# Designing a nanobody against Reyranella cytochrome c

The nanobody covers a patch of Reyranella cytochrome c where helices meet a loop. The helices offer charged, small polar and nonpolar side chains, and the loop is largely nonpolar. Every effect on binding described here, like every structure, is calculated and has not been measured.

Target sequence: MSAAGAAYYFSAKSPPLIDPTDRRQVVLGERLYASTCASCHGASLEGQPDWRRRLPNGRLPAPPHDASGHTWHHSDADLIRVTKLGPAAYPAGHQTDMPAFEGALSDSEIAAVLAFIMSKWPEEIRARQARSNFATPR

Starting nanobody: DVQLQESGGGLVQAGGSLRLSCAASGSVSSMILMGWWRQAPGKEREFVARIFSNGLIDLADSVKGRFTISIDSAENTLALQMNRLKPEDTAVYYCFALSGPSYWGQGTQVTVSS

The two are predicted to dock like this:
């Protein structure tokens, strides 16, 4: 295998942006989660009471970010998009109180918050979420 | 709703100091964060300083040791104390608040002459 071929092969397998095993990323994420997310999603990722029911204004309360919610149903890219864009990440008419964090948090800070959240999931849940990223391995 | 009004900008010589203020009308206690961003001519808006509702403070590396951010909850006022100003600090400074919606002030000009 030529050096050029080896370089091409390795460059095609980029690591994920969000890494729940990177302790520096997770520690930063924990701090930012406490400061920006916990007031709505819970200090223990538990979400708001009765989160599956719409409020009188038609909006949903903040869901859990632990395994009991549906955060892990989304790819890394979708989670980043929702965090950055808030209401603009959803179809017209969807009502949400989730802020748009773009501008307020950097891309690396958003990735850190998500890494912290994922670090709190059981391994089987992390594995299920990881399968939704990009192309499924064959 | 929140409305933000900046004041305290102006012309100052390099090495000098300015104190920016941002008066917030509405409930400051519902904020996730408040902060200052700045925009120099021809450049993208950049982060300067922020304070989170839990009291955490972040500063851009370029202003650490020179700028201090604080909030006076009794007056609903965000402040930015800017010391040892450099010509590179010349910009329009915008107050920002994030609750559910985000809010921007109209901006205040800071000009640092050499």
């Amino acid at each position: 295998m030529s050096a050029a071929g080896a370089a091409y092969y390795f460059s095609a397998k980029s690591p994920p942006l969000i890494d729940p095993t990177d302790r520096r990323q997770v520690v930063l994420g924990e701090r930012l989660y406490a400061s920006t997310c916990a007031s709505c999603h819970g200090a223990s990722l538990e979400g708001q009471p009765d989160w599956r029911r719409r409020l009188p204004n038609g909006r949903l309360p903040a869901p859990p970010h632990d395994a009991s919610g549906h955060t892990w149903h989304h790819s890394d890219a979708d989670l980043i998009r929702v965090t950055k864009l808030g209401p603009a990440a959803y179809p017209a008419g969807h009502q949400t109180d989730m802020p748009a964090f773009e501008g307020a948090l950097s891309d690396s800070e958003i990735a850190a918050v998500l890494a912290f959240i994922m670090s709190k999931w059981p391994e089987e849940i992390r594995a299920r979420q990881a399968r939704s990223n990009f192309a499924t391995p064959r | 709703d929140v409305q933000l009004q900046e004041s305290g900008g102006g012309l100052v010589q390099a090495g000098g100091s300015l104190r920016l203020s941002c008066a917030a009308s509405g409930s400051v206690s519902s904020m996730i964060l408040m902060g200052w961003w700045r925009q120099a001519p021809g450049k993208e808006r950049e982060f300067v300083a922020r304070i989170f509702s839990n009291g955490l403070i972040d500063l851009a590396d370029s202003v650490k040791g020179r700028f201090t951010i604080s909030i006076d909850s009794a007056e609903n006022t965000l402040a930015l104390q800017m010391n040892r100003l450099k010509p590179e600090d010349t910009a329009v400074y915008y107050c920002f608040a994030l609750s559910g919606p985000s809010y921007w002030g109209q901006g205040t000009q800071v000009t640092v002459s050499s």

Residues are numbered sequentially along each chain, without an antibody numbering scheme. The target's helices contribute R31, L32, A34, S35, T36 and E109, and its loop contributes P99 through L105. Each trial mutates the template, the best design so far, and is compared with it.

## CDR1 beside the target loop

Trial 1. Binder L33 only grazes target A104. What does L33->W do?

Prediction: The mutation is predicted to impair binding severely, and the model finds no reliable placement for the nanobody. Tryptophan may be too bulky for the space beside the loop.

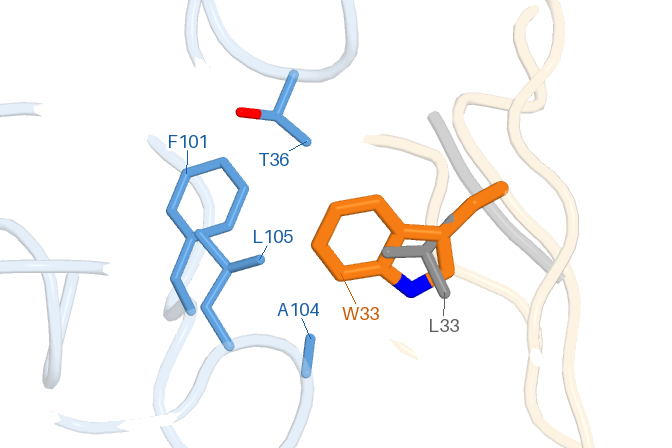
L33->W is overlaid on the template's pose near target T36, F101, A104 and L105, with the old side chain gray, the new one orange and target residues blue. Only one of the repeated predictions is pictured each time, with dashes for its possible hydrogen bonds; a bond that most other predictions lack is treated as absent in the text.

## CDR2 and the helical face

Trial 2. Binder D58 forms a salt bridge with target R31 but also lies near the like-charged target E109. How does D58->N fare?

Prediction: Binding is predicted to be impaired, and the pose becomes uncertain. Asparagine keeps the shape without the charge, which suggests that attraction to R31 outweighs any repulsion from E109.

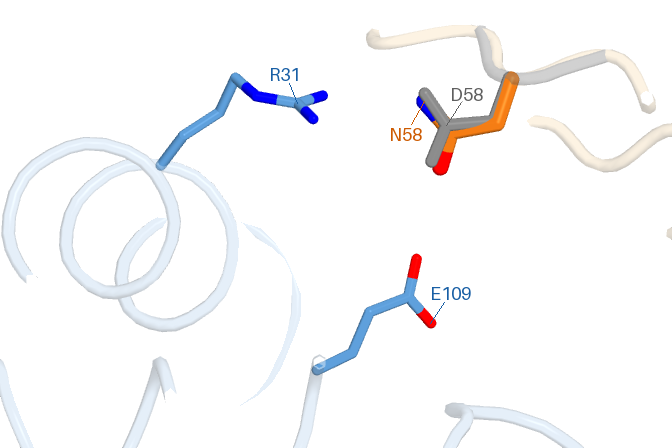
D58->N is overlaid on the template's pose near target R31 and E109.

Trial 3. Binder F52 rests against target S35 and T36. What follows from F52->W?

Prediction: A large impairment of binding is predicted, with no dependable pose. The larger ring system probably cannot lie against the helix as the phenyl ring does.

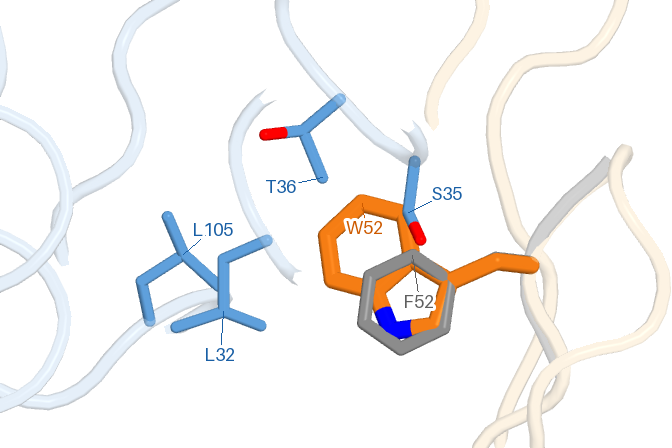
F52->W is overlaid on the template's pose near target L32, S35, T36 and L105.

Trial 4. Binder R50 hydrogen-bonds to the backbone of target A104 and pairs with target E109, while binder D58 pairs with target R31. What is the effect of R50->F/D58->W?

Prediction: Together they are predicted to impair binding greatly, leaving the docking unresolved. Neither aromatic side chain can form a salt bridge, a likely cause, though the two effects cannot be separated.

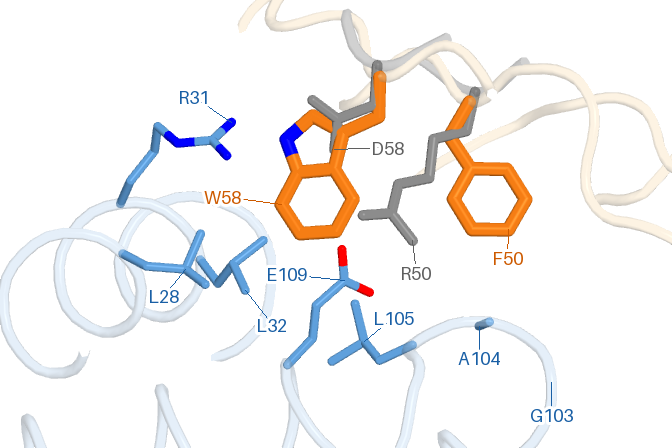
R50->F/D58->W is overlaid on the template's pose near target R31, L32, A104 and E109.

Trial 5. Binder R50 reaches both the A104 backbone and E109 of the target. What happens with R50->N alone?

Prediction: This is predicted to impair binding sharply, and no trustworthy pose emerges. Asparagine can donate hydrogen bonds, but it is neutral and probably too short to link these partners.

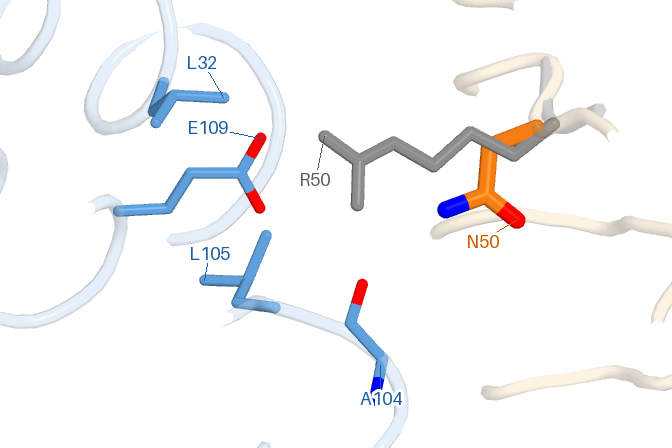
R50->N is overlaid on the template's pose near target L32, A104, L105 and E109.

Trial 6. Binder L56 lies against target R31. What does L56->Q bring?

Prediction: Glutamine is predicted to improve binding, and Q56 enters the template. It still lies against R31, so the contacts do not explain the gain. An amide may suit the charged surroundings better than leucine does.

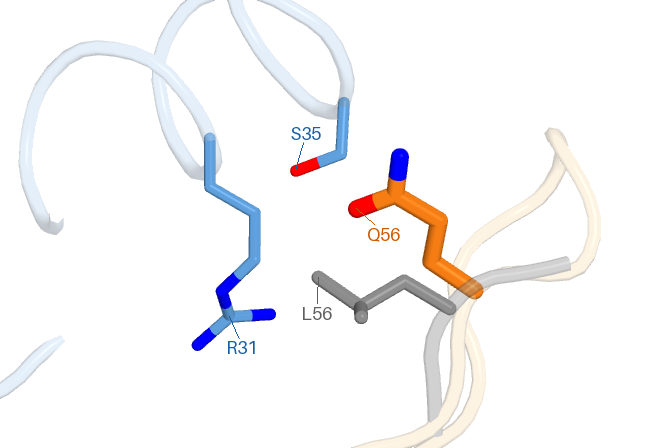
L56->Q is shown with target R31 and S35.

Trial 7. Binder R50 holds target E109 and the A104 backbone, despite the nearby positive charge of target R31. In CDR3, binder G100 brushes target P99 and A100. How does R50->K/G100->W fare?

Prediction: The pair is predicted to impair binding heavily, and the model cannot settle on a pose. Lysine keeps the charge but lacks arginine's broad hydrogen-bonding group, while tryptophan may crowd the loop. Either could be responsible.

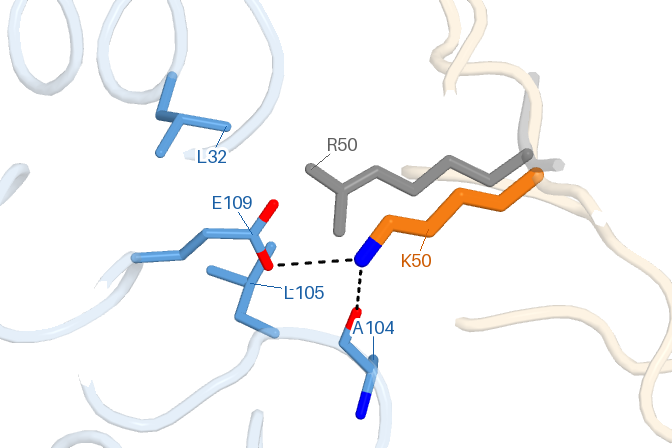
R50->K is shown with target L32, A104, L105 and E109.

Trial 8. Binder R50 sits near target R31 as it bonds to target A104 and E109. What comes of R50->L?

Prediction: Binding is predicted to be strongly impaired, with no credible pose. Leucine removes any repulsion from R31 but offers neither a salt bridge nor a side-chain hydrogen bond. Taken together, the replacements suggest that this site needs arginine's reach, charge and hydrogen bonding.

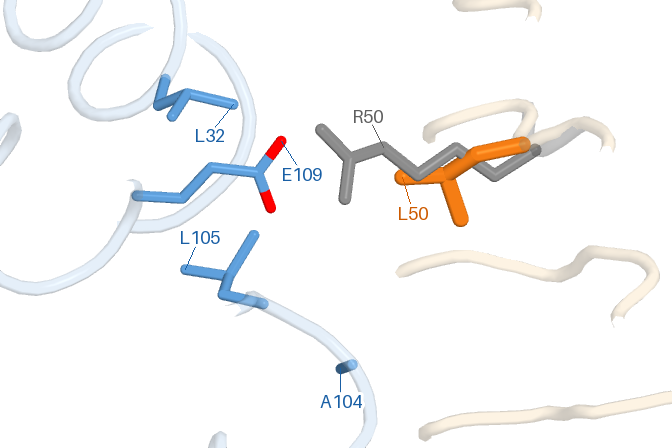
R50->L is overlaid on the template's pose near target L32, A104, L105 and E109.

Trial 9. Binder Q56 leans on target R31, and binder D58 forms a salt bridge with it. What does Q56->Y/D58->Y do?

Prediction: The two tyrosines are predicted to impair binding substantially, and the placement is unreliable. Losing the charge of D58 is a plausible cause, as in trial 2, but the added bulk at either position may contribute.

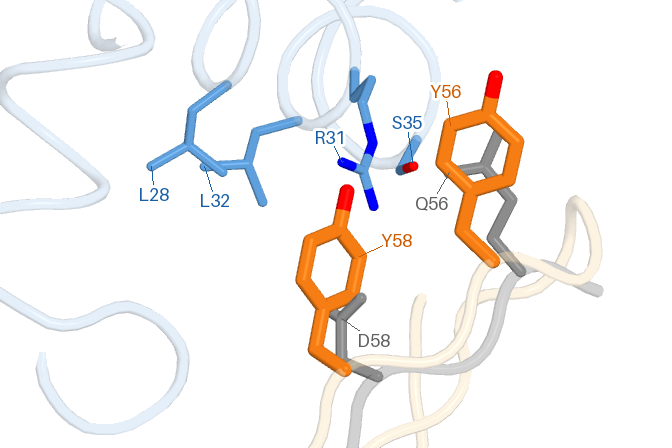
Q56->Y/D58->Y is shown with target L28, R31, L32 and S35.

Trial 10. Binder N54 touches target S35. How does N54->D change things?

Prediction: An improvement in binding is predicted, so D54 is carried forward. It keeps the contact and adds a hydrogen bond to S35. A carboxylate is a strong acceptor for a serine hydroxyl, which probably accounts for the gain.

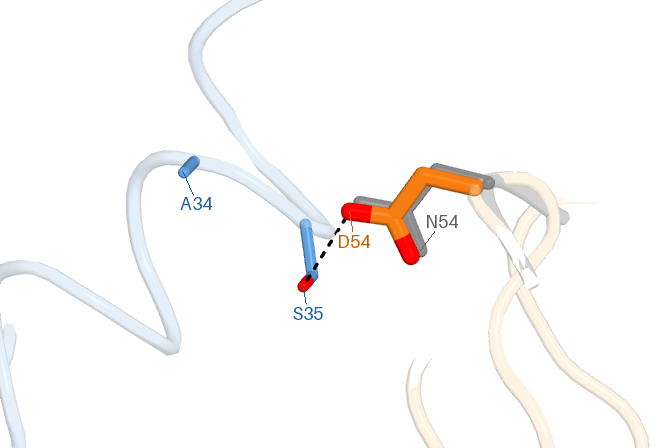
N54->D is shown with target A34 and S35.

Trial 11. In the current template, binder Q56 only skims target R31 and S35. What is the effect of Q56->V?

Prediction: Binding is predicted to stay about the same, and the template keeps Q56. Valine just brushes S35. Elsewhere, binder W37 gains contact with target A104, while binder F52 loses contact with target L32. Position 56 seems peripheral here, with no strict need for a polar side chain.

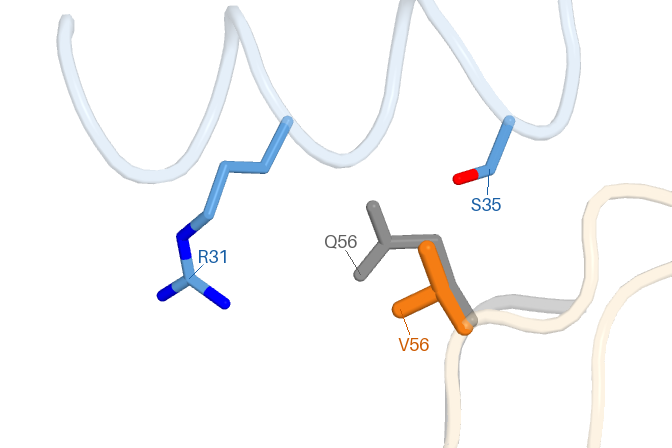
Q56->V is shown with target R31 and S35.

## CDR3 along the target loop

Trial 12. Binder G100 makes glancing contact with target P99 and A100. What happens with G100->R?

Prediction: Arginine is predicted to impair binding greatly. Yet it lies against target D97 and P99, and binder Q56 gains packing and a hydrogen bond with target R31. These added contacts do not explain the loss.

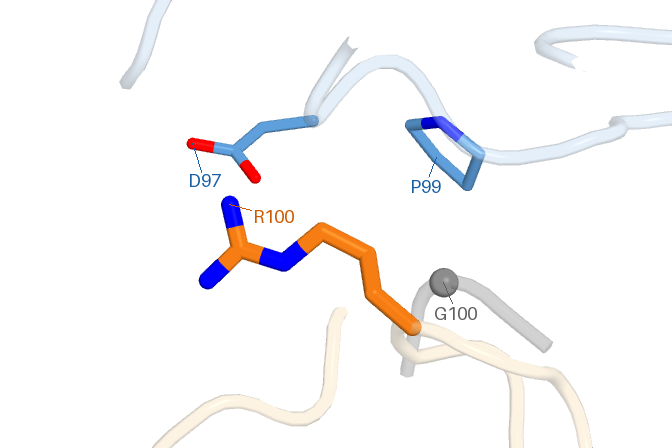
G100->R is shown with target D97 and P99.

Trial 13. Binder F96 sits against target A104, and binder P101 has no lasting contact with the target. What does F96->L/P101->R do?

Prediction: This pair is predicted to improve binding, and both mutations join the template. Binder L96 meets target G103 as well as A104, whereas binder R101 only grazes target A100. Binder L33 and W37 now press on A104, binder S102 hydrogen-bonds to the backbone of target E102, and binder D58 is no longer close to target E109. The nanobody may sit more snugly on the loop, but this trial cannot assign the gain to either mutation.

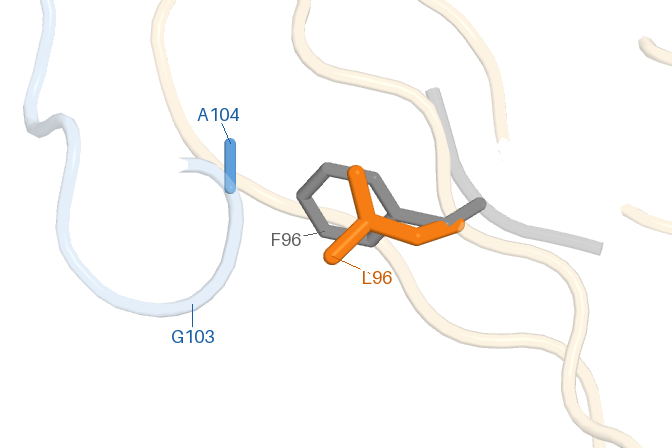
F96->L is shown with target G103 and A104.

Trial 14. Binder L96 covers target G103 and A104. How does L96->Y fare?

Prediction: Tyrosine is predicted to impair binding. It touches the same residues, but the backbone hydrogen bond between binder G100 and target A100 disappears. The ring may nudge CDR3 out of alignment with the loop.

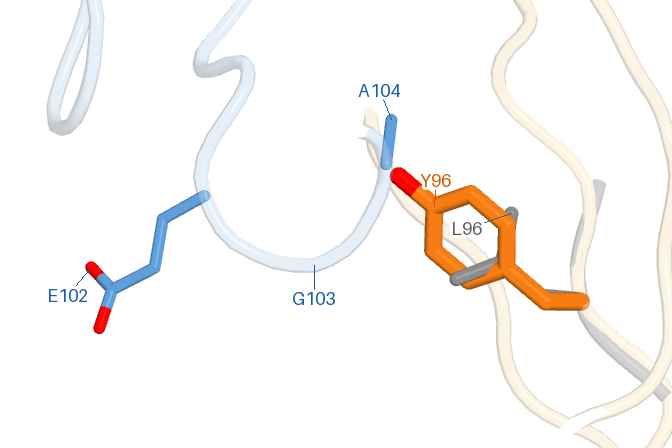
L96->Y is shown near target E102, G103 and A104, with the template overlaid on the new pose.

Trial 15. Binder G100 bonds backbone to backbone with target A100, and binder S102 hydrogen-bonds to the backbone of target E102 and A104. What follows from G100->R/S102->K?

Prediction: Predicted binding is essentially unchanged, so the template stays as it is. Binder R100 forms a salt bridge with target D97 in place of the backbone bond, and binder K102 keeps only the bond to E102. Binder W37 gains a hydrogen bond to the target G103 backbone, but binder L96 loses contact with G103 and binder L98 with A104. Binder D58 is again close to target E109.

Gains and losses may cancel. The contrast with trial 12 suggests that the effect of R100 depends on its neighbors.

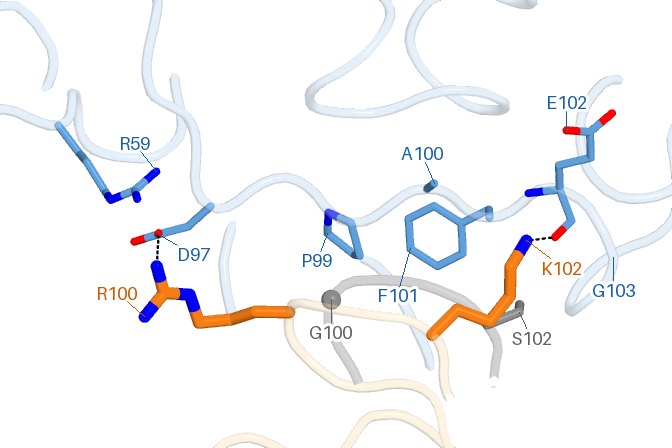
G100->R/S102->K is shown with target R59, D97 and P99 through G103.

Trial 16. Binder L96 lies against target G103 and A104. What does L96->F do, with binder R101 left in place?

Prediction: Restoring phenylalanine is predicted to impair binding, so L96 stays. The ring reaches both residues, but binder W37 loses contact with A104. This isolates a benefit of leucine, which probably fits this spot better than either aromatic ring. The contribution of R101 alone remains untested.

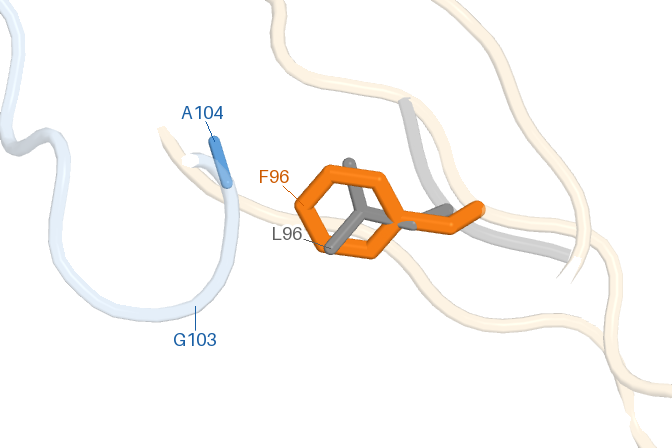
L96->F is shown with target G103 and A104.

## The assembled interface

The best design comes from trial 13 and carries N54->D/L56->Q/F96->L/P101->R. It is predicted to improve binding greatly over the starting nanobody, and its interface is modelled with confidence.

Final nanobody: DVQLQESGGGLVQAGGSLRLSCAASGSVSSMILMGWWRQAPGKEREFVARIFSDGQIDLADSVKGRFTISIDSAENTLALQMNRLKPEDTAVYYCLALSGRSYWGQGTQVTVSS

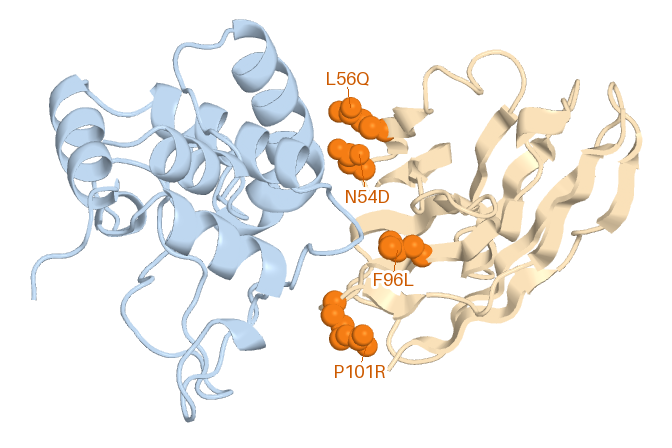
The final complex shows the target in pale blue and the binder in pale orange, with side chains that differ from the start as orange spheres.

## What this target wants from a binder

On the helical face, the predictions favor complementary charges: binder R50 for target E109 and the A104 backbone, and binder D58 for target R31. They also favor binder F52 against target L32, S35 and T36, and aspartate at binder position 54 to accept a hydrogen bond from S35. Glutamine and valine fare about equally at binder position 56.

Along the loop, they favor close nonpolar packing. Binder L33, W37, L96 and L98 surround target A104, binder W104 meets target G103, and binder I32 covers target T36, P99 and F101. Binder G100 and S102 add hydrogen bonds to the loop's backbone.

The predictions argue against replacing binder R50 or neutralizing binder D58, against tryptophan at binder positions 33 and 52, and against phenylalanine or tyrosine at 96. Large side chains at binder position 100 bring no predicted gain in the combinations tried, even when they add contacts.